# Mutating a nanobody against a Rhodococcus DUF3263 protein

The target was a DUF3263 domain-containing protein from Rhodococcus.

Target sequence: MTREELDMLDFAVKWAPFGGGDEHILPEFGIFPAVFYRRLQRLLARHATVDDSVRLRLDELCTNKLAPAPTGRKRSYSRVRTARSSTSPARTR

Starting nanobody, numbered sequentially along the chain: QLQLVESGGGLVQAGGSMRLSCAASRNIEYYELGWHRQAPGKQRELVAKILISLPTYADSVKGRFTISRDNTKNTVYLQMNSLKVEDTAVYYCAAKSLNDSETYWGQGTQVTVSS

The predicted pose of the binder on its target:
């Protein structure tokens, strides 16, 4: 486990009880929340040493944060619109 | 190898408080730390553990015990309040490496709660 991975895990366990710390992710890590949660998800998959109860809680958090918005509920649009800003990970790696 | 040394155990009356300390011989940043206990004739059981900043407690100690860590002192603590006779046990400090799953144990400290 690298220093970066430890810092991401520490941040995630601190903020998980509050539904995440999304507004702090860019200032702390220099990446957008979606990138943070994708990397956290991969970190949890790479490191089986993380306790199963913590893994389950954080996996659930990542899944919720990475889920697409519900199509008929949030937008009140009359027609399908594709996301205009790219949700592509190309912005962060 | 990581060495762990517990201190702070002893005799205390029911309803009393006691604080256990566990000093590590090396940096503890990459370890999940914990306290386990073993009463006479029983199996060793988890009391509390802390993953970085996230504590987890056995149901029997929730609200009474608090685990904490100080990485700058390489030390983990167990604050035990509202002690009961059933808390009588040998308490062991444990450290599980996040890198290789190796677990290190202290020699234990006796806690005796008298009524």
């Amino acid at each position: 486990m690298t220093r970066e991975e430890l810092d991401m895990l520490d941040f995630a366990v601190k903020w998980a009880p509050f539904g995440g710390g999304d507004e702090h992710i860019l200032p702390e890590f220099g990446i957008f929340p979606a990138v943070f949660y994708r990397r956290l998800q991969r970190l949890l998959a790479r490191h089986a040493t993380v306790d199963d109860s913590v893994r389950l809680r954080l996996d659930e958090l990542c899944t919720n944060k990475l889920a697409p918005a519900p199509t008929g509920r949030k937008r009140s649009y009359s027609r399908v619109r594709t996301a205009r800003s790219s949700t592509s990970p190309a912005r962060t790696r | 190898q990581l060495q762990l040394v517990e201190s702070g155990g002893g005799l205390v009356q029911a309803g009393g408080s006691m604080r256990l300390s566990c000093a590590a011989s090396r940096n503890i940043e990459y370890y999940e730390l914990g306290w386990h206990r073993q009463a006479p004739g029983k199996q060793r059981e988890l009391v509390a553990k802390i993953l970085i900043s996230l504590p987890t407690y056995a149901d029997s100690v929730k609200g009474r015990f608090t685990i904490s860590r100080d990485n700058t002192k390489n030390t983990v603590y167990l604050q035990m309040n509202s002690l009961k006779v059933e808390d009588t046990a040998v308490y062991y400090c444990a450290a599980k490496s996040l890198n290789d799953s190796e677990t290190y144990w202290g020699q234990g400290t006796q806690v005796t709660v008298s009524s």

Every structure and every effect on binding described here came from computational prediction, not from a laboratory test.

## 1. E29V

E29, in the binder's CDR1, formed a salt bridge with target R3. In the presence of E29V, predicted binding appeared essentially unaffected. The valine lay against target L6 instead, so a hydrophobic contact may have compensated for the lost charge pair. The starting design remained the parent.

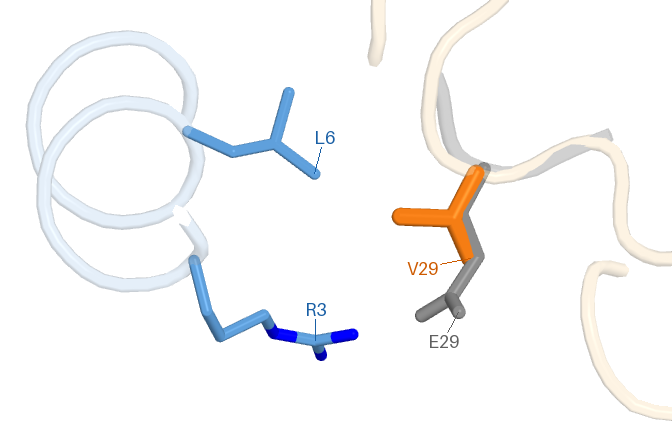
E29V beside target R3 and L6, with the old side chain in gray, the new one in orange and target residues in blue. The close-ups each come from a single predicted structure, whose polar contacts are dashed; the text follows the consensus of the predictions, so the two can differ.

## 2. Y30L

The binder's next residue, Y30, rested against target M1, T2 and L6. It would seem that Y30L left predicted affinity lower. The variant could not be placed reliably on the target, perhaps because leucine lacks the breadth and reach of the aromatic ring. Tyrosine was kept.

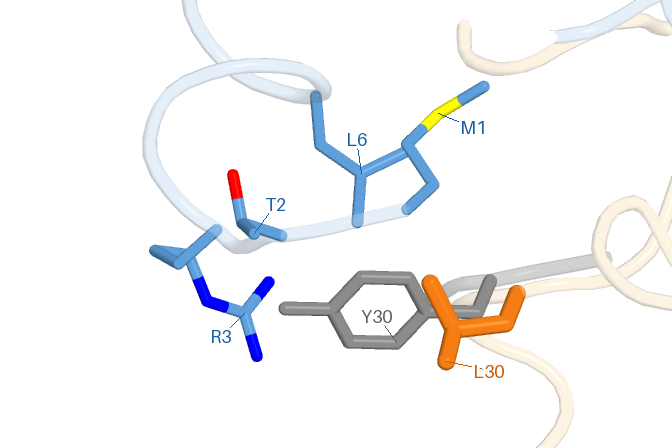
Y30L with target M1, T2, R3 and L6.

## 3. N99I

In CDR3, N99 made a hydrogen bond to the backbone of target M1. The N99I variant, modelled with the target, was seemingly a weaker binder and was set aside. Its position was uncertain, plausibly because an isoleucine side chain cannot form that bond.

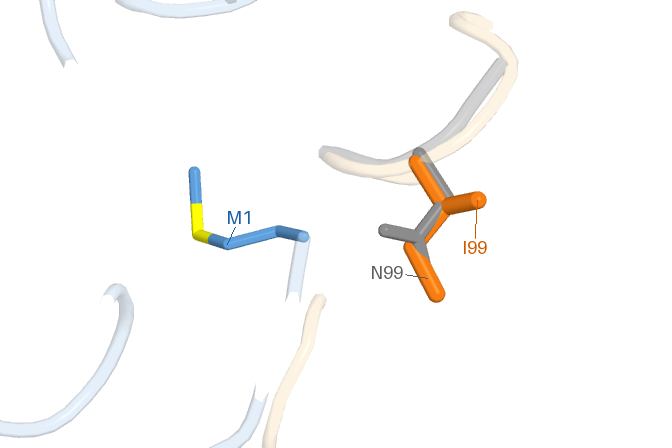
N99I laid onto the parent's pose, near target M1.

## 4. N99S

N99S put a smaller polar residue in place of the asparagine that bonded to target M1. This mutation was predicted to weaken affinity and was dropped. No dependable complex emerged. Serine can form hydrogen bonds, but it may have been too short to reach the same partner.

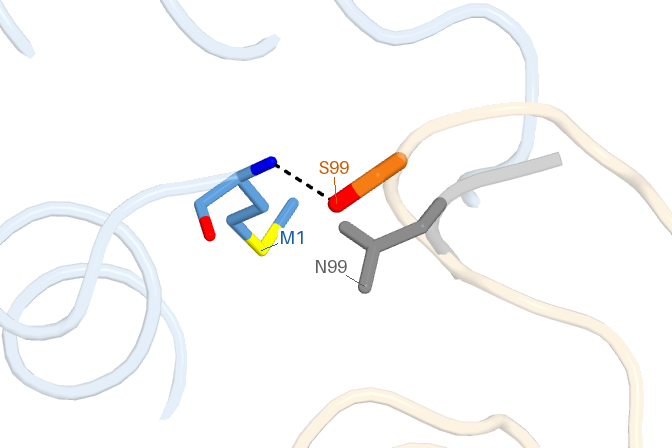
N99S beside target M1.

## 5. S53R

S53, in the binder's CDR2, was hydrogen-bonded to D10 on a target helix. In the presence of S53R, computed binding appeared diminished. The binding mode was left unresolved. Although arginine can pair with aspartate, its long side chain probably fitted poorly where a small hydroxyl already reached. Serine stayed.

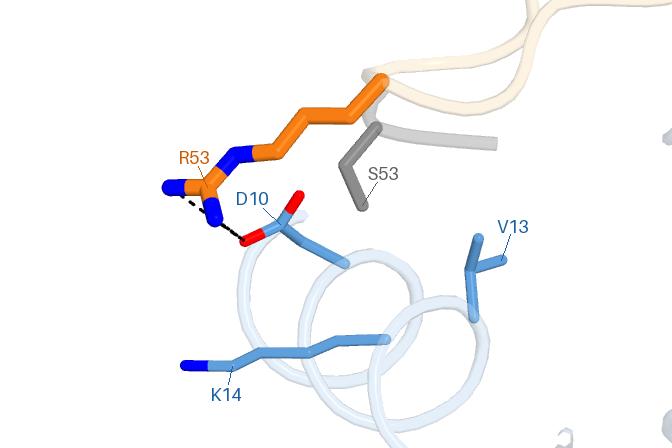
S53R with target D10, V13 and K14.

## 6. S101G

S101, in CDR3, only grazed T49 in a target loop. It would seem that S101G left predicted affinity higher. Glycine touched T49 just as lightly, so direct contacts did not explain the gain. Losing the side chain may have relieved crowding or let CDR3 adopt a more suitable backbone shape. This variant became the parent.

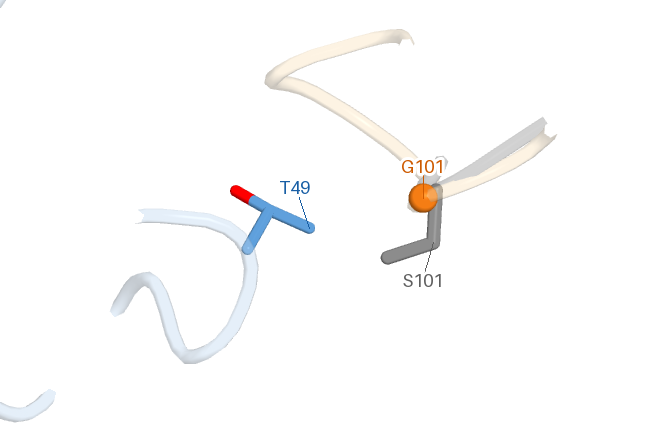
S101G beside target T49.

## 7. N99M

N99M exchanged the binder's asparagine, still bonded to the backbone of target M1, for a long, flexible residue. Modelled with the target, the variant was seemingly a much weaker binder than the new parent. It found no convincing placement, suggesting that methionine's nonpolar surface could not stand in for the amide's hydrogen bond. The parent was retained.

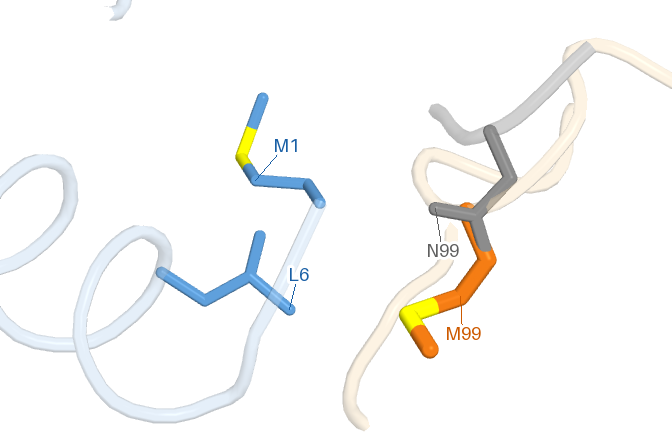
N99M with target M1 and L6.

## 8. D100T

D100, in CDR3, made only glancing contact with target T49. D100T was predicted to leave affinity about as it was. Threonine was equally peripheral, which suggested that the negative charge mattered little here. The mutation was not carried forward.

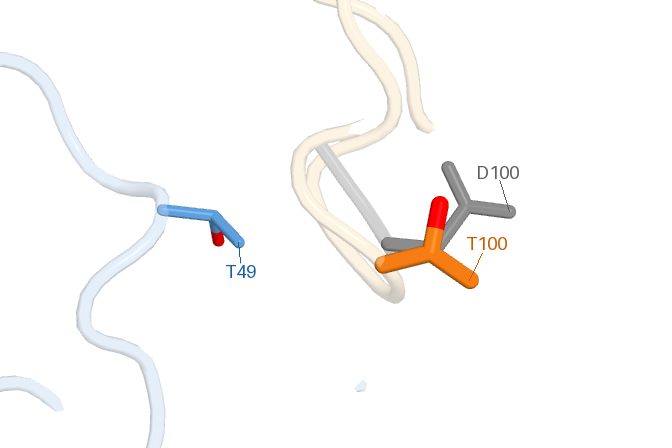
D100T beside target T49.

## 9. I52E

I52, in CDR2, nestled against L6, L9 and D10 on the target helix. In the presence of I52E, predicted binding appeared greatly diminished. The complex could not be modelled with confidence. Glutamate would have brought a charge against the leucines and close to the like-charged D10, a likely double penalty. It was not adopted.

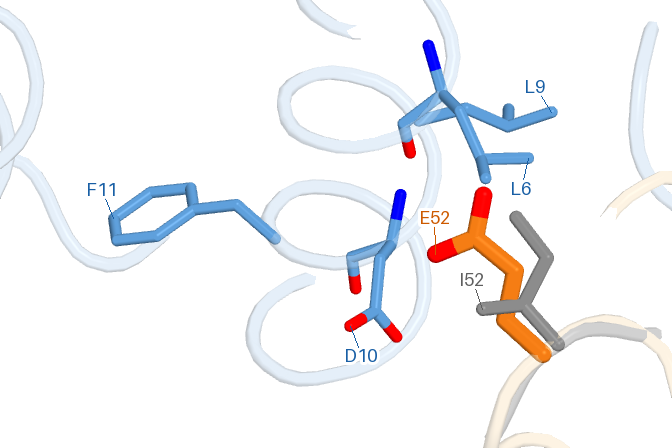
I52E laid onto the parent's pose, with target L6, L9, D10 and F11.

## 10. L51I

Binder L51, also in CDR2, lay against target V54. It would seem that L51I left computed affinity roughly where it was. Isoleucine touched both V54 and D51 of the target. Elsewhere, binder E32 gained a hydrogen bond to the backbone of target D51, while binder I52 lost contact with target L6. These shifts may have cancelled out, and the parent kept leucine.

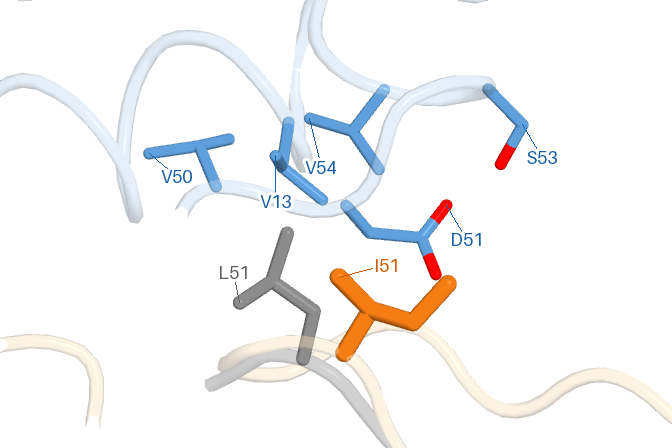
Binder mutation L51I with target V13, V50, D51, S53 and V54.

## 11. N99S with G101 present

N99S was made again, now in the parent carrying S101G, where N99 bonded to the backbone of target M1. The modelled variant was seemingly a far weaker binder and was discarded. Its placement was again unreliable, so the nearby glycine apparently did not let the loop make up for serine's shorter reach.

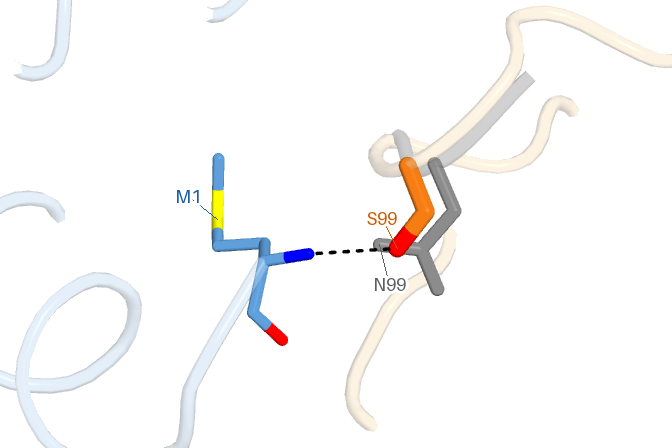
N99S in the S101G parent, beside target M1.

## 12. N99D

N99D kept the shape of the binder side chain that bonded to target M1, but turned its amide into a carboxylate. The mutation was predicted to weaken affinity. Aspartate still bonded to the M1 backbone, and binder E32 no longer sat near the like-charged target D51, so the contacts did not account for the loss. One possibility was the cost of partly shielding a new charge from water. Asparagine stayed.

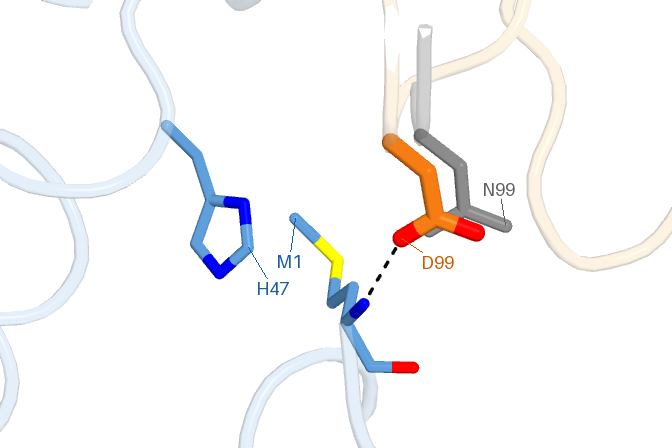
N99D with target M1 and H47.

## 13. G101E

Binder G101 lay at the fringe of the interface, just brushing target T49. In the presence of G101E, predicted binding appeared sharply diminished. No well-defined complex was obtained. A large acidic side chain may have disturbed the shape of CDR3, and glycine was kept.

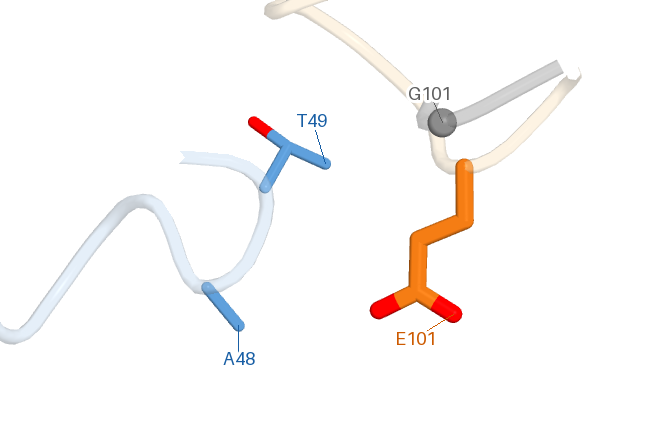
G101E with target A48 and T49.

## 14. Y30E

In this parent, binder Y30 covered target M1, T2 and L6 and also made a hydrogen bond to the backbone of target R3. It would seem that Y30E left predicted affinity far lower. The variant's orientation was uncertain. As with leucine, loss of the ring was the likely cause, and any attraction to R3 was apparently insufficient. The parent was unchanged.

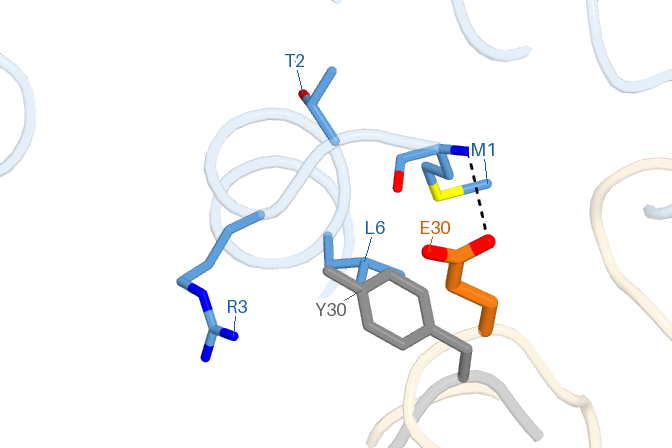
Y30E with target M1, T2, R3 and L6.

## 15. I52V

I52V trimmed one carbon from the CDR2 side chain that rested on target L6, L9 and D10. The variant, modelled in complex with the target, was seemingly a much stronger binder. Valine kept those contacts, while binder S53 added a hydrogen bond from its backbone to target D10 and binder K96 settled against target T49. The smaller hydrophobic residue probably let the nanobody seat more closely. This variant, carrying S101G and I52V, became the parent.

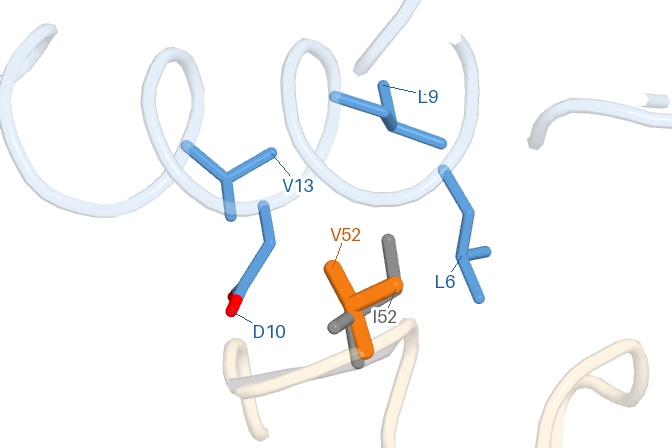
I52V with target L6, L9, D10 and V13.

## 16. L51K

L51K introduced a positive charge where binder L51 met target V54. It was predicted to weaken affinity severely and was not kept. The variant had no trustworthy placement. Since isoleucine had been tolerated, the likely difficulty was a long, charged side chain at a hydrophobic contact.

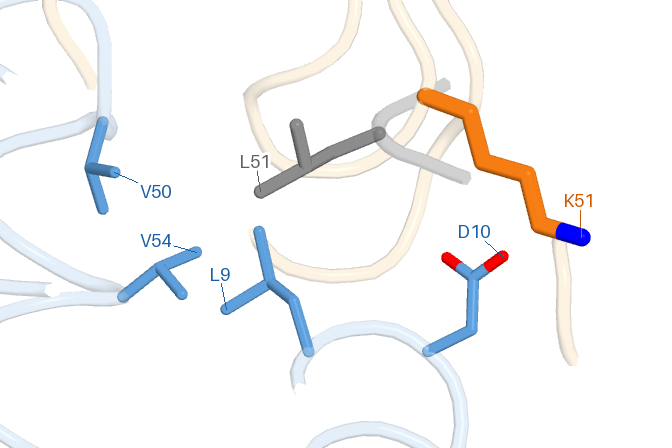
L51K with target L9, D10, V50 and V54.

## 17. K49R

K49, in CDR2, formed a salt bridge with target D51. In the presence of K49R, computed binding appeared greatly diminished. Arginine preserved the bridge, and binder E32 was no longer close to D51. However, binder V52 lost contact with target L6, and binder S53 lost its backbone bond to target D10. The bulkier guanidinium group may have shifted CDR2 on the helix, and lysine was retained.

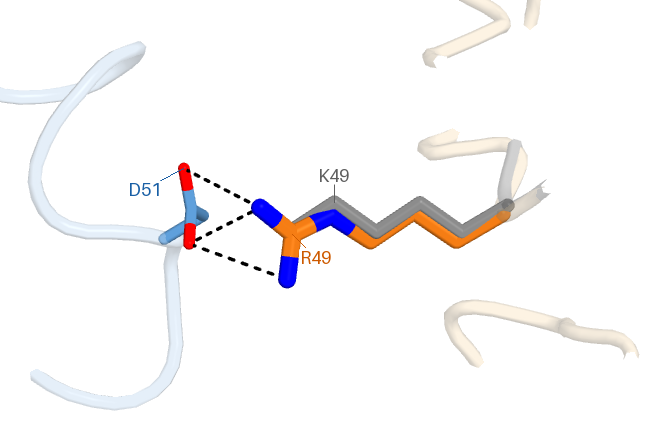
K49R beside target D51.

## 18. G101V

G101V placed a branched side chain where the binder's glycine skimmed target T49. It would seem that this left predicted affinity much lower. Valine made no consistent contact with the target, and the backbone bond from binder S53 to target D10 disappeared. Together with serine and glutamate, this suggested that the position acted through loop shape, with larger residues being harder to accommodate. Glycine stayed.

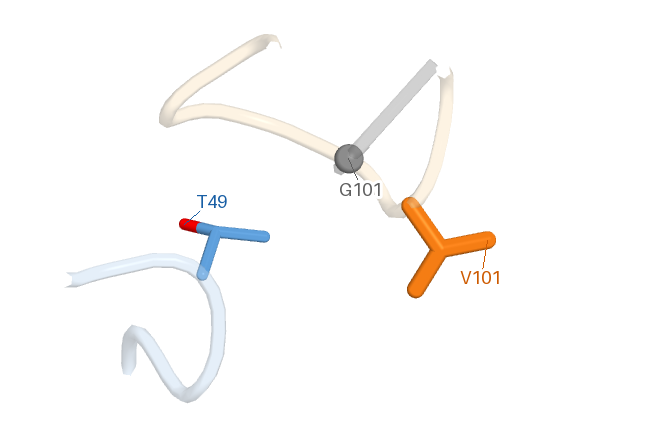
G101V near target T49.

## 19. V52F

V52F put an aromatic ring where the binder's valine met target L6, L9 and D10. The modelled variant was seemingly a far weaker binder and was set aside. Phenylalanine lay further along the helix, on target L9, D10 and V13. Binder E29 lost its salt bridge to target R3 and approached the like-charged D10. Binder Y30 left target M1 and T2 and bonded to target D7, while binder L98 reached target L6. The ring was probably too large to fit without displacing the surrounding interface.

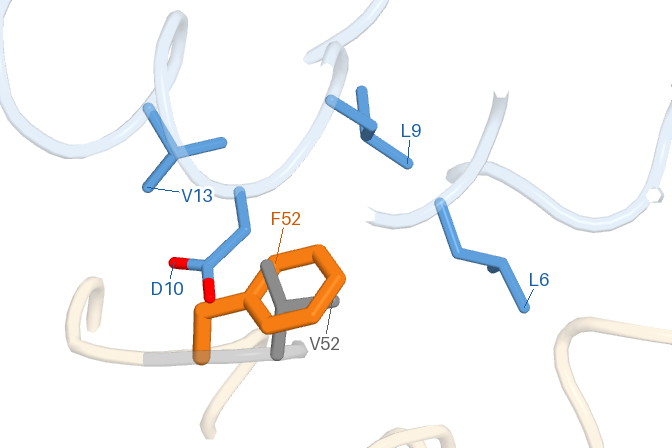
V52F with target L6, L9, D10 and V13.

## The final design and the target's preferences

The best design overall carried I52V and S101G. It was predicted to bind far better than the starting nanobody, and its interface was modelled with confidence.

Final sequence: QLQLVESGGGLVQAGGSMRLSCAASRNIEYYELGWHRQAPGKQRELVAKILVSLPTYADSVKGRFTISRDNTKNTVYLQMNSLKVEDTAVYYCAAKSLNDGETYWGQGTQVTVSS

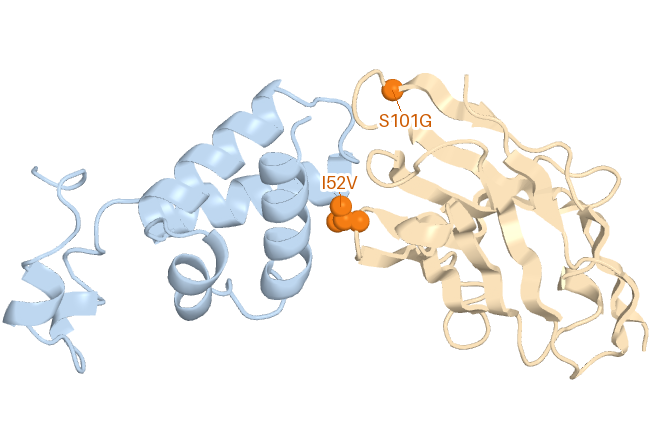
The whole final complex, with the target in pale blue, the binder in pale orange and the I52V and S101G positions as orange spheres.

The predictions favored a compact CDR2 against the target helix. Binder position 52 did best with a small hydrophobic residue, valine, on target L6, L9 and D10. Beside it, binder S53 bonded to D10 through both side chain and backbone. Binder position 51 accepted leucine or isoleucine against target V54, and lysine was preferred at binder position 49 for the salt bridge to target D51.

At the target's N terminus, the predictions favored the ring of binder Y30 and the neutral amide of binder N99, with glycine at position 101 probably helping to shape CDR3. Binder L54 met target V13, binder K96 and L98 engaged target T49, and L98 also touched target M1, but none of these was varied. Binder positions 29 and 100 each tolerated the one mutation tried.

The predictions disfavored charge at binder positions 51 and 52, added bulk at 49, 52, 53 and 101, and the replacements tried for Y30 and N99. Even a conservative mutation that kept its own bond to the target could lower predicted affinity.